# A nanobody on the helical face of a MADF domain

The target is a MADF domain-containing protein from Endopterygota, the insects with complete metamorphosis; the sequence shown may be one domain of it. The binder is a nanobody, a single antibody domain of 118 residues, numbered here sequentially along the chain rather than by an antibody scheme.

Target sequence: MSSKEGDLYQQLFLAYKGSHADLPAQLCRKNANEIWKSAKEKLKNKEKFKEHINDVIRKFKVKATKKKATMLSYFTQRGVSPSRLRYDGI
Starting nanobody: EVQLQASGGGLVQPGGSLRLSCAASGITFSTYSMSWYRQAPGKQREVVATILRDGSTDYQDSVEGRFTISRDMAKNTVYLQMNSLKPEDTAVYFCNARLVTISDDAYWGQGTQVTVSS

Structure prediction before any mutation:
Amino acid sequence: MSSKEGDLYQQLFLAYKGSHADLPAQLCRKNANEIWKSAKEKLKNKEKFKEHINDVIRKFKVKATKKKATMLSYFTQRGVSPSRLRYDGI
Amino acid sequence: EVQLQASGGGLVQPGGSLRLSCAASGITFSTYSMSWYRQAPGKQREVVATILRDGSTDYQDSVEGRFTISRDMAKNTVYLQMNSLKPEDTAVYFCNARLVTISDDAYWGQGTQVTVSS
């Protein structure tokens, strides 16, 4: 694996982990390995392989952003700020 | 159509054992990562055991050494052998098939209740 390919793999792992907060890091690494290995089996062309992995990275980053937005929307829909719930205690 | 059917739950005393089964249809078992999750009342669903496509396994620390995930490729069934059960293992257990790709597709079975009480 070249150093550039190793950098791409690390980006995949971090993006996967960032979108799967409920999974331990060890399982995230194993799952990222499976994505990488499966892509290498199916995509013999280096350019198509790299393009695919970059697309996977972008999609996991988008998924992580949507999770944050969903939690914020749920929170604001309740009409009660968490700071208010803690505000009266000091 | 993908279907996962979990069974084998029940009531057991602390220190006891149960074996959960999850029969799968509509998937090629060799292409999916299979997991057992559990959800206790008022808590988030958490992964407890995974068997990856290549047969390697991963366990939550709190169950390692007590739980064993295995699969039977011919029967398209995944198992969770649960030994030395503790009250904190009480939960609804779900099996899950995950296609580890960009879509991150996951299929869930119906839950089976495990209750460990003295």

The structures and binding outcomes described here were all computed by a structure prediction model; none was measured.

The site is mostly helical. Target residues L27, K30, N31, E34 and I35 line one stretch, and H52, D55, V56, K59, F60 and K63 line another, with H20, L23 and P24 in a nearby loop. It mixes greasy patches with many lysines and a few acids. In the starting pose, binder CDR2 lay over the first stretch: T50 touched target L27, L52 touched K30, and D58 formed a salt bridge with K30 and a hydrogen bond to Q26. Binder D54 sat close to target E34, a like-charge pairing. From CDR3, V100 met target N31 and I35, I102 met V56 and K59, and D104 reached H20, F60 and K63. The starting design was the first baseline.

## Trial 1: S33I and D104A

The substitutions were S33I in CDR1 and D104A in CDR3, and together they ranked worse than the baseline, which was kept. Binder S33 had no steady contact with the target. D104 had a salt bridge with target K63, a hydrogen bond to H20 and contact with F60. The model found no pose for the variant that could be trusted, so its new contacts cannot be read. Alanine has no charge to offer K63, a likely part of the problem, but the pair leaves the role of S33I open.

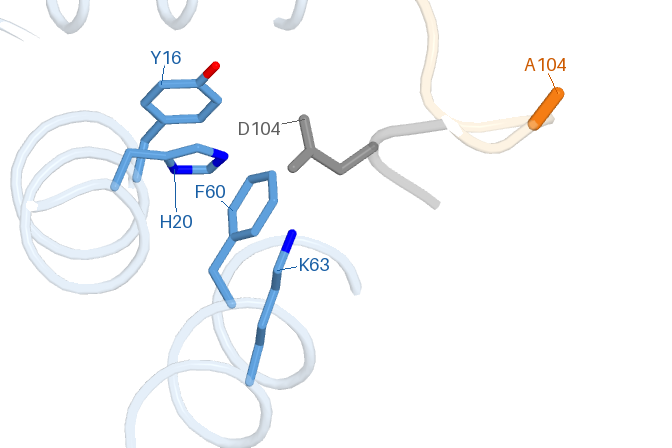
Close-up of D104A laid onto the earlier design's pose, with the old side chain in gray, the new one in orange and target residues Y16, H20, F60 and K63 in blue. Each close-up shows one of several predicted models, with close polar atoms joined by dashes; the description keeps to bonds found in a majority of the models.

## Trial 2: D104A

D104A was made alone on the same baseline, and it is expected to reduce affinity. The starting design therefore remained the baseline. The aspartate's links to target H20 and K63 were again at stake, and again no reliable pose emerged. With no second substitution to share the blame, the result suggests that an acid is useful opposite the lysine, where a small, neutral alanine cannot replace it.

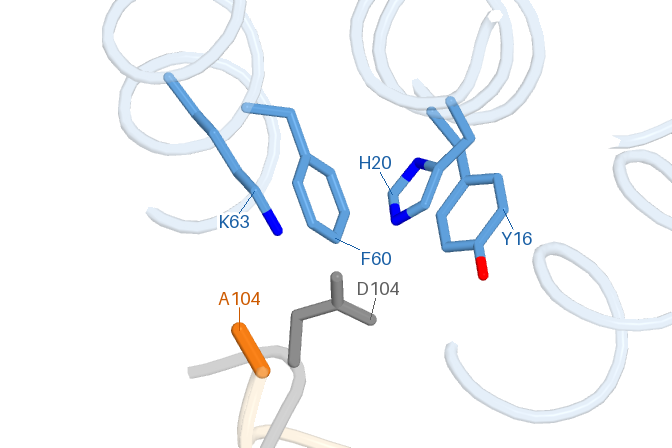
Close-up of D104A laid onto the earlier design's pose, with target residues Y16, H20, F60 and K63.

## Trial 3: D58Y and A106E

D58Y in CDR2 was combined with A106E in CDR3, and the pair is predicted to strengthen binding; both were carried into a new baseline. D58 had paired with target K30 and Q26. Y58 gave up that salt bridge and lay against target P24, Q26 and L27 instead. Residue 106 had no steady target contact before or after. The pose shifted, and binder I102 gained contact with target D55 and a hydrogen bond from its backbone to K59. An aromatic ring probably suits the nonpolar surface of P24 and L27, though A106E was not tested separately.

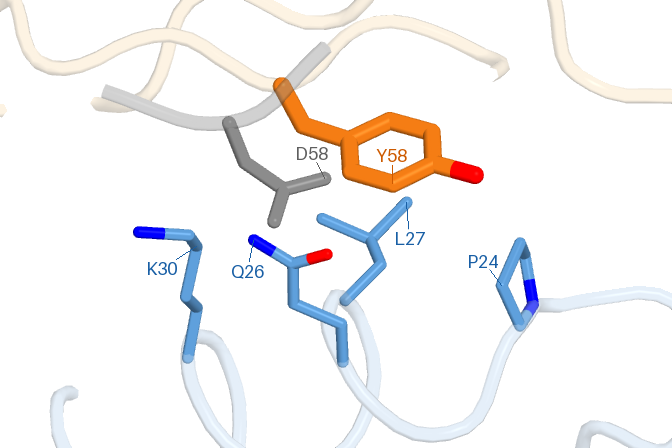
Close-up of D58Y, with target residues P24, Q26, L27 and K30.

## Trial 4: T57Y and V100R

T57Y in CDR2 and V100R in CDR3 ranked far worse as a pair, and the baseline stayed put. T57 had made only slight contact with target K30, while V100 sat against N31 and I35. Neither new side chain could be placed with confidence. Putting a long, charged arginine where a small, nonpolar valine had met I35 is a plausible cause, but the larger tyrosine at 57 may have contributed.

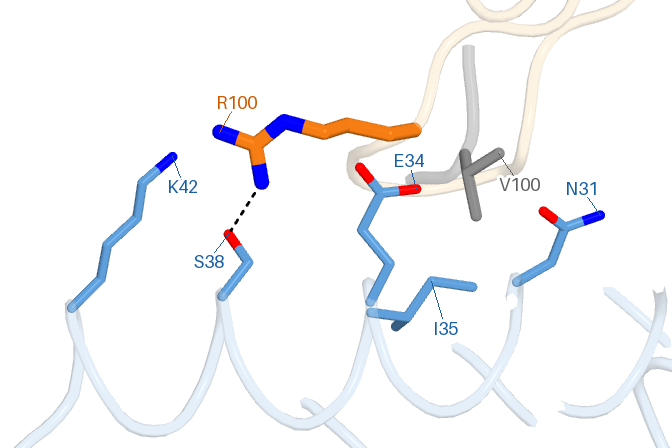
Close-up of V100R, with target residues N31, E34, I35, S38 and K42.

## Trial 5: L52S

L52S, a single substitution in CDR2, is expected to enhance affinity, and it became part of the baseline. L52 had rested on target K30; S52 made only marginal contact with it. The pose moved, and neighboring binder residue S56 gained a hydrogen bond to K30. The leucine may simply have been bulkier than this spot needed, so that losing its contact cost little.

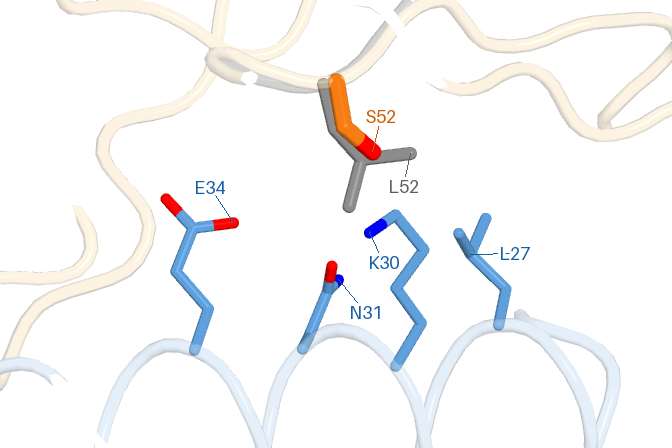
Close-up of L52S, with target residues L27, K30, N31 and E34.

## Trial 6: L99D and T101S

Two CDR3 substitutions, L99D and T101S, ranked better than the baseline and were both carried forward. Residue 99 had no steady contact with the target in either form, and residue 101 kept the same slight touch on target I35 and F60. The one recorded gain was elsewhere, where binder R53 came to rest on target E34. These contacts do not explain the improvement, and the pair cannot be divided into a helpful and a neutral member.

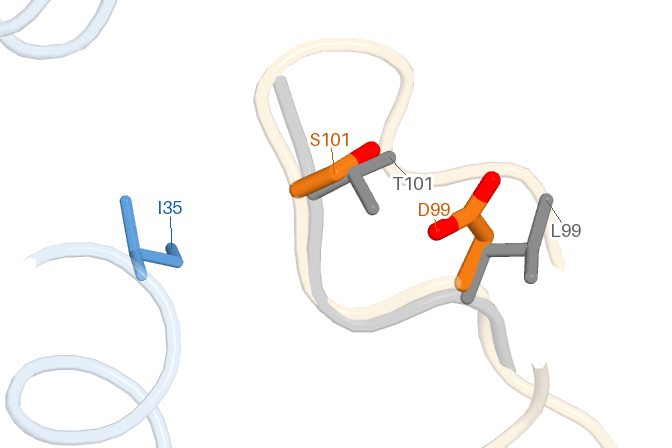
Close-up of T101S and L99D, with target residue I35.

## Trial 7: S33I and D104A

S33I and D104A were made together again, now on the improved baseline, and they ranked far worse; neither was kept. I33 did gain contact with target N31 and E34. A104, however, touched V56 in place of the aspartate's links to H20, F60 and K63. The pose shifted, binder V100 lost N31, R53 lost its contact with E34, and D54 came near E34 with the same charge. Loss of the acid beside K63 is again a likely factor, with S33I's share unresolved by this trial.

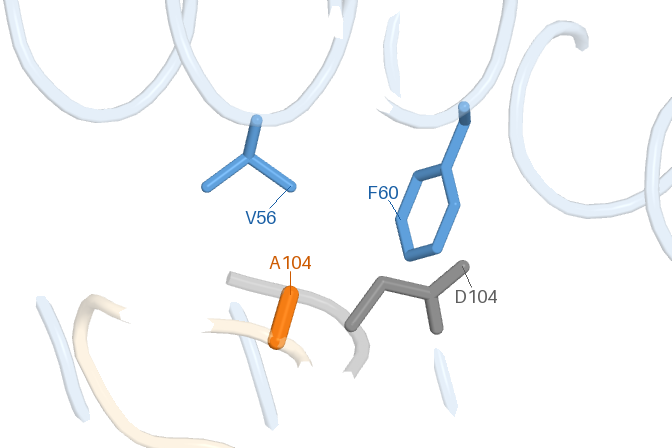
Close-up of D104A, with the old binder laid onto the new pose and target residues V56 and F60.

## Trial 8: S33I

S33I alone is predicted to be harmful, by a large margin, so S33 stayed in the baseline. The isoleucine touched target N31 and E34, where the serine had made no steady contact. In the shifted pose, binder R53 reached S38 and formed a salt bridge with target E41, but V100 lost its contact with N31. A bulky, greasy side chain is probably a poor match for the polar N31 and the charged E34, so the added contact did not amount to a better interface.

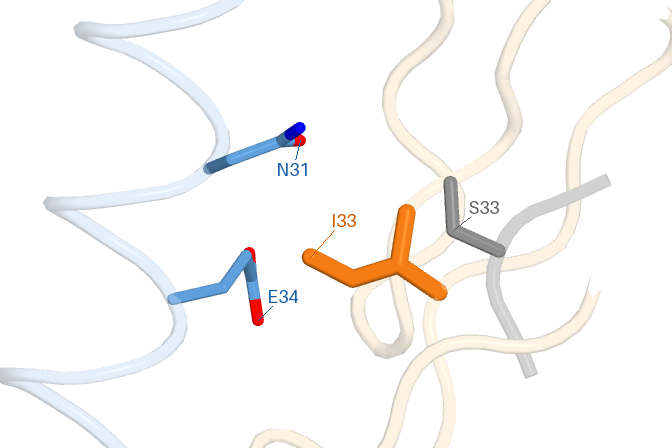
Close-up of S33I, with target residues N31 and E34.

## Trial 9: D104P and E106D

With D104P and E106D, both in CDR3, the design ranked far worse, and the baseline was unchanged. D104 had again been bound to target H20 and K63 and resting on F60, while E106 had no steady target contact. The variant gave no dependable pose. Proline, like alanine, lacks the negative charge that faced K63, which fits the decline. E106D kept its charge, but its effect was not isolated.

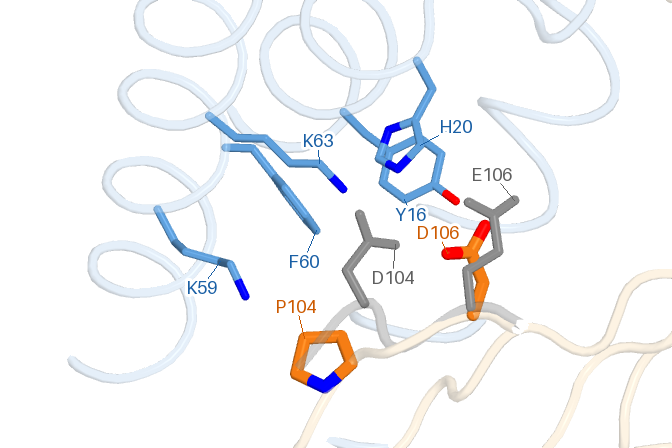
Close-up of D104P and E106D laid onto the earlier design's pose, with target residues Y16, H20, K59, F60 and K63.

## Trial 10: I102L and D104A

I102L joined D104A in CDR3, and the combination is predicted to weaken binding; the baseline was retained. I102 had lain against target H52, D55, V56 and K59, with its backbone hydrogen-bonded to K59. L102 moved to A39, K42 and H52, and its backbone bonded to H52 instead. A104 kept F60 but lost H20 and K63. Binder R98 was no longer crowded by the like charge of K63, yet that relief did not rescue the design. The missing acid may again have mattered, alongside the displaced residue 102.

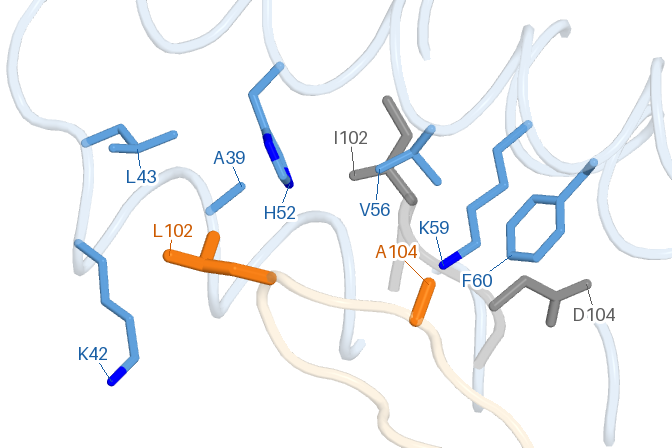
Close-up of I102L and D104A, with the old binder laid onto the new pose and target residues A39, K42, L43, H52, V56, K59 and F60.

## Trial 11: D104A

D104A by itself, on the improved baseline, ranked far worse and was not adopted. A104 still touched target F60, but the hydrogen bond to H20 and the salt bridge with K63 were gone. The pose also moved: binder V47 exchanged P24 and L27 for L23, Y37 bonded to D22, and R53 lost E34. Since contact with F60 survived, the aspartate's charge and polarity seem to matter more than its touch on the ring.

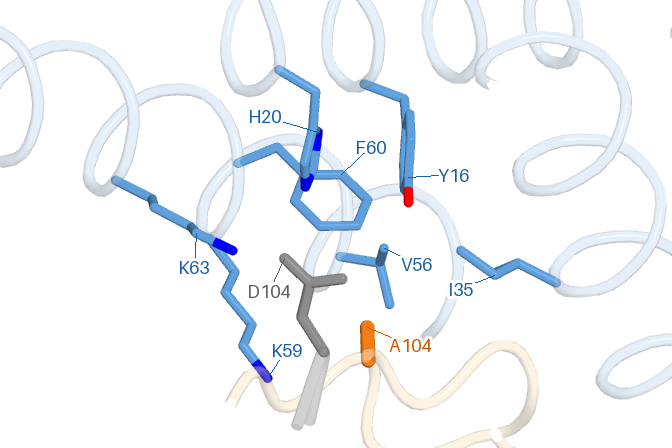
Close-up of D104A, with target residues Y16, H20, I35, V56, K59, F60 and K63.

## Trial 12: V100R and Y107N

V100R was paired with Y107N, and the design is expected to have much reduced affinity; V100 and Y107 both remained. V100 had been in contact with target N31, E34 and I35, and Y107 had no steady target contact. No convincing pose was found for the variant. Arginine could in principle have attracted E34, but its size and charge probably suit the nonpolar I35 poorly. Y107N was not tested alone, so it may share responsibility.

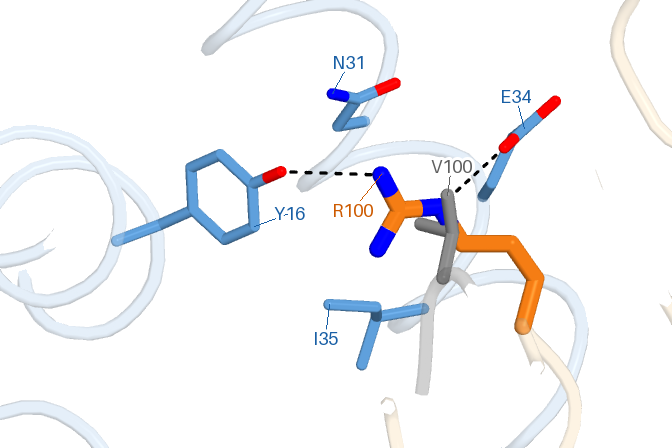
Close-up of V100R, with target residues Y16, N31, E34 and I35.

## Trial 13: T50W and R98T

T50W in CDR2 and R98T in CDR3 together ranked far worse, leaving the baseline as it was. W50 kept the threonine's contact with target L27 and added L23. T98 lost the arginine's hydrogen bond to H20, though it also removed a like charge from near K63. The pose shifted, and binder I102 lost D55. The lost hydrogen bond may have contributed, but the bulk of tryptophan could have done so too, and the trial does not separate them.

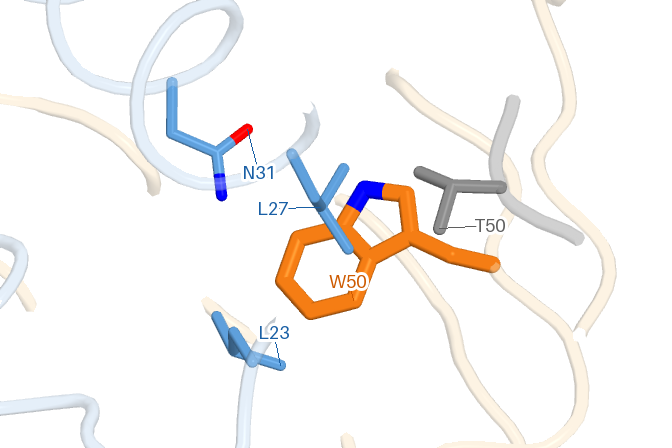
Close-up of T50W, with target residues L23, L27 and N31.

## Trial 14: I102L

I102L on its own is predicted to be harmful, again by a large margin, so I102 was kept. L102 stayed against target H52, V56 and K59 and preserved the backbone hydrogen bond to K59; only contact with D55 disappeared. The two side chains are equally greasy and much the same size, differing mainly in where they branch. So small a change in contacts does not account for so large a drop.

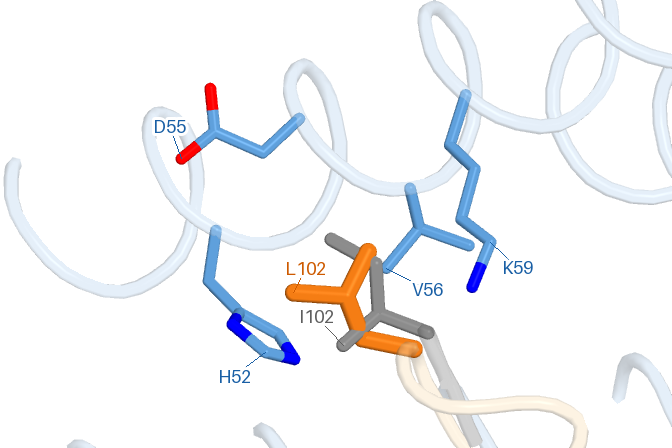
Close-up of I102L, with target residues H52, D55, V56 and K59.

## Trial 15: S52V and R53K

S52V and R53K, neighbors in CDR2, are predicted to be harmless together: the design ranked level with the baseline, and neither was carried forward. V52 rested more firmly on target K30. K53 kept the salt bridge with E34 but lost the arginine's hydrogen bond to S38. Elsewhere, binder D54 paired with K30 while S56 lost its bond to that same lysine. Keeping a positive charge opposite E34 probably helped hold the balance.

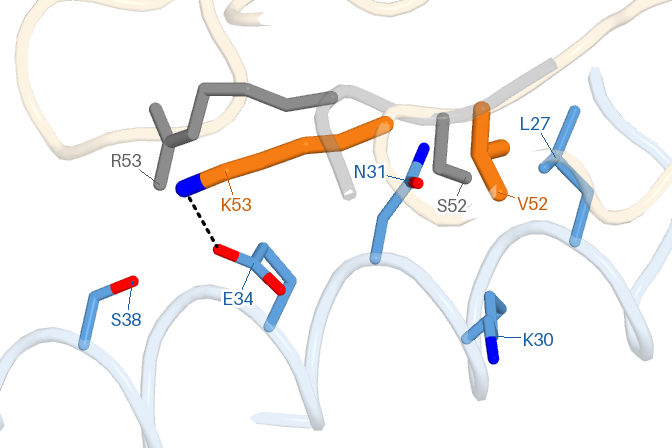
Close-up of R53K and S52V, with target residues L27, K30, N31, E34 and S38.

## Trial 16: T31N

T31N in CDR1 left the predicted ranking essentially unchanged, and the baseline was not replaced. Neither threonine nor asparagine made steady contact with the target. Exchanging one small polar residue for another away from the interface would be expected to matter little.

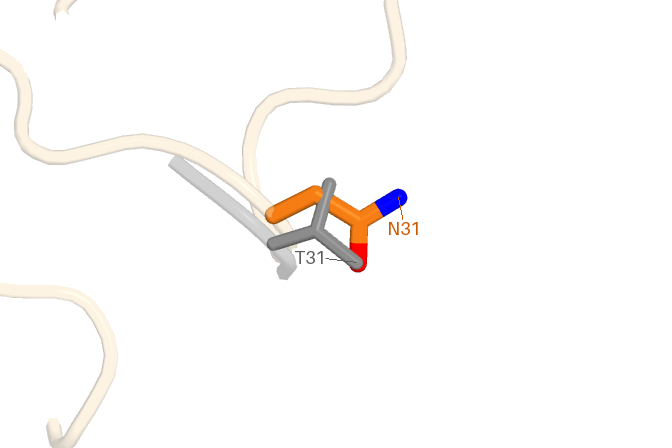
Close-up of T31N, with no target residue close enough to be drawn.

## The final design

The best design overall was the baseline set in trial 6, carrying L52S, D58Y, L99D, T101S and A106E. It ranked far better than the start, with a confidently predicted interface.

Final nanobody: EVQLQASGGGLVQPGGSLRLSCAASGITFSTYSMSWYRQAPGKQREVVATISRDGSTYYQDSVEGRFTISRDMAKNTVYLQMNSLKPEDTAVYFCNARDVSISDDEYWGQGTQVTVSS

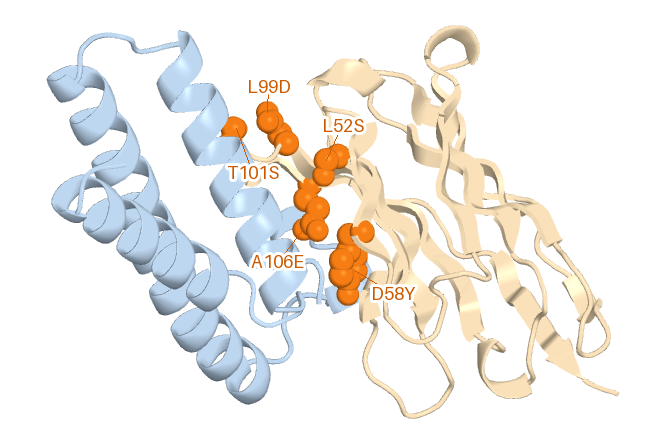
The whole final complex, with the target in pale blue, the binder in pale orange and the side chains that differ from the start as orange spheres.

## What this target wants from a binder

The predictions favor an acid at binder position 104, facing target K63 and H20. Alanine ranked worse there on two baselines when tested alone, and proline fared badly alongside E106D. Neutral replacements are best avoided.

Position 102 favors isoleucine against target V56 and K59. Leucine alone ranked far worse despite similar contacts, so even a close relative is a risk. At position 100, a small, nonpolar valine beside I35 looks preferable to arginine, although arginine was only tried with other substitutions.

On the CDR2 side, an aromatic residue at 58 appears to suit target P24 and L27 better than an acid, with the caveat that D58Y arrived together with A106E. Position 52 does not need leucine: serine ranked better, and valine was tolerated alongside R53K. Position 53 calls for a positive charge facing E34, which arginine or lysine can supply. Tryptophan at 50 and loss of arginine at 98 remain doubtful, since they were tested only as a pair.

Position 33 should stay small and polar, because isoleucine gained contacts near N31 and E34 yet ranked far worse. That is the broader lesson: the predictions favor side chains matched to their neighbors in charge, size and polarity over contact for its own sake. The gain from L99D and T101S, which the contacts leave unexplained, is a reminder that an interface does not tell the whole story.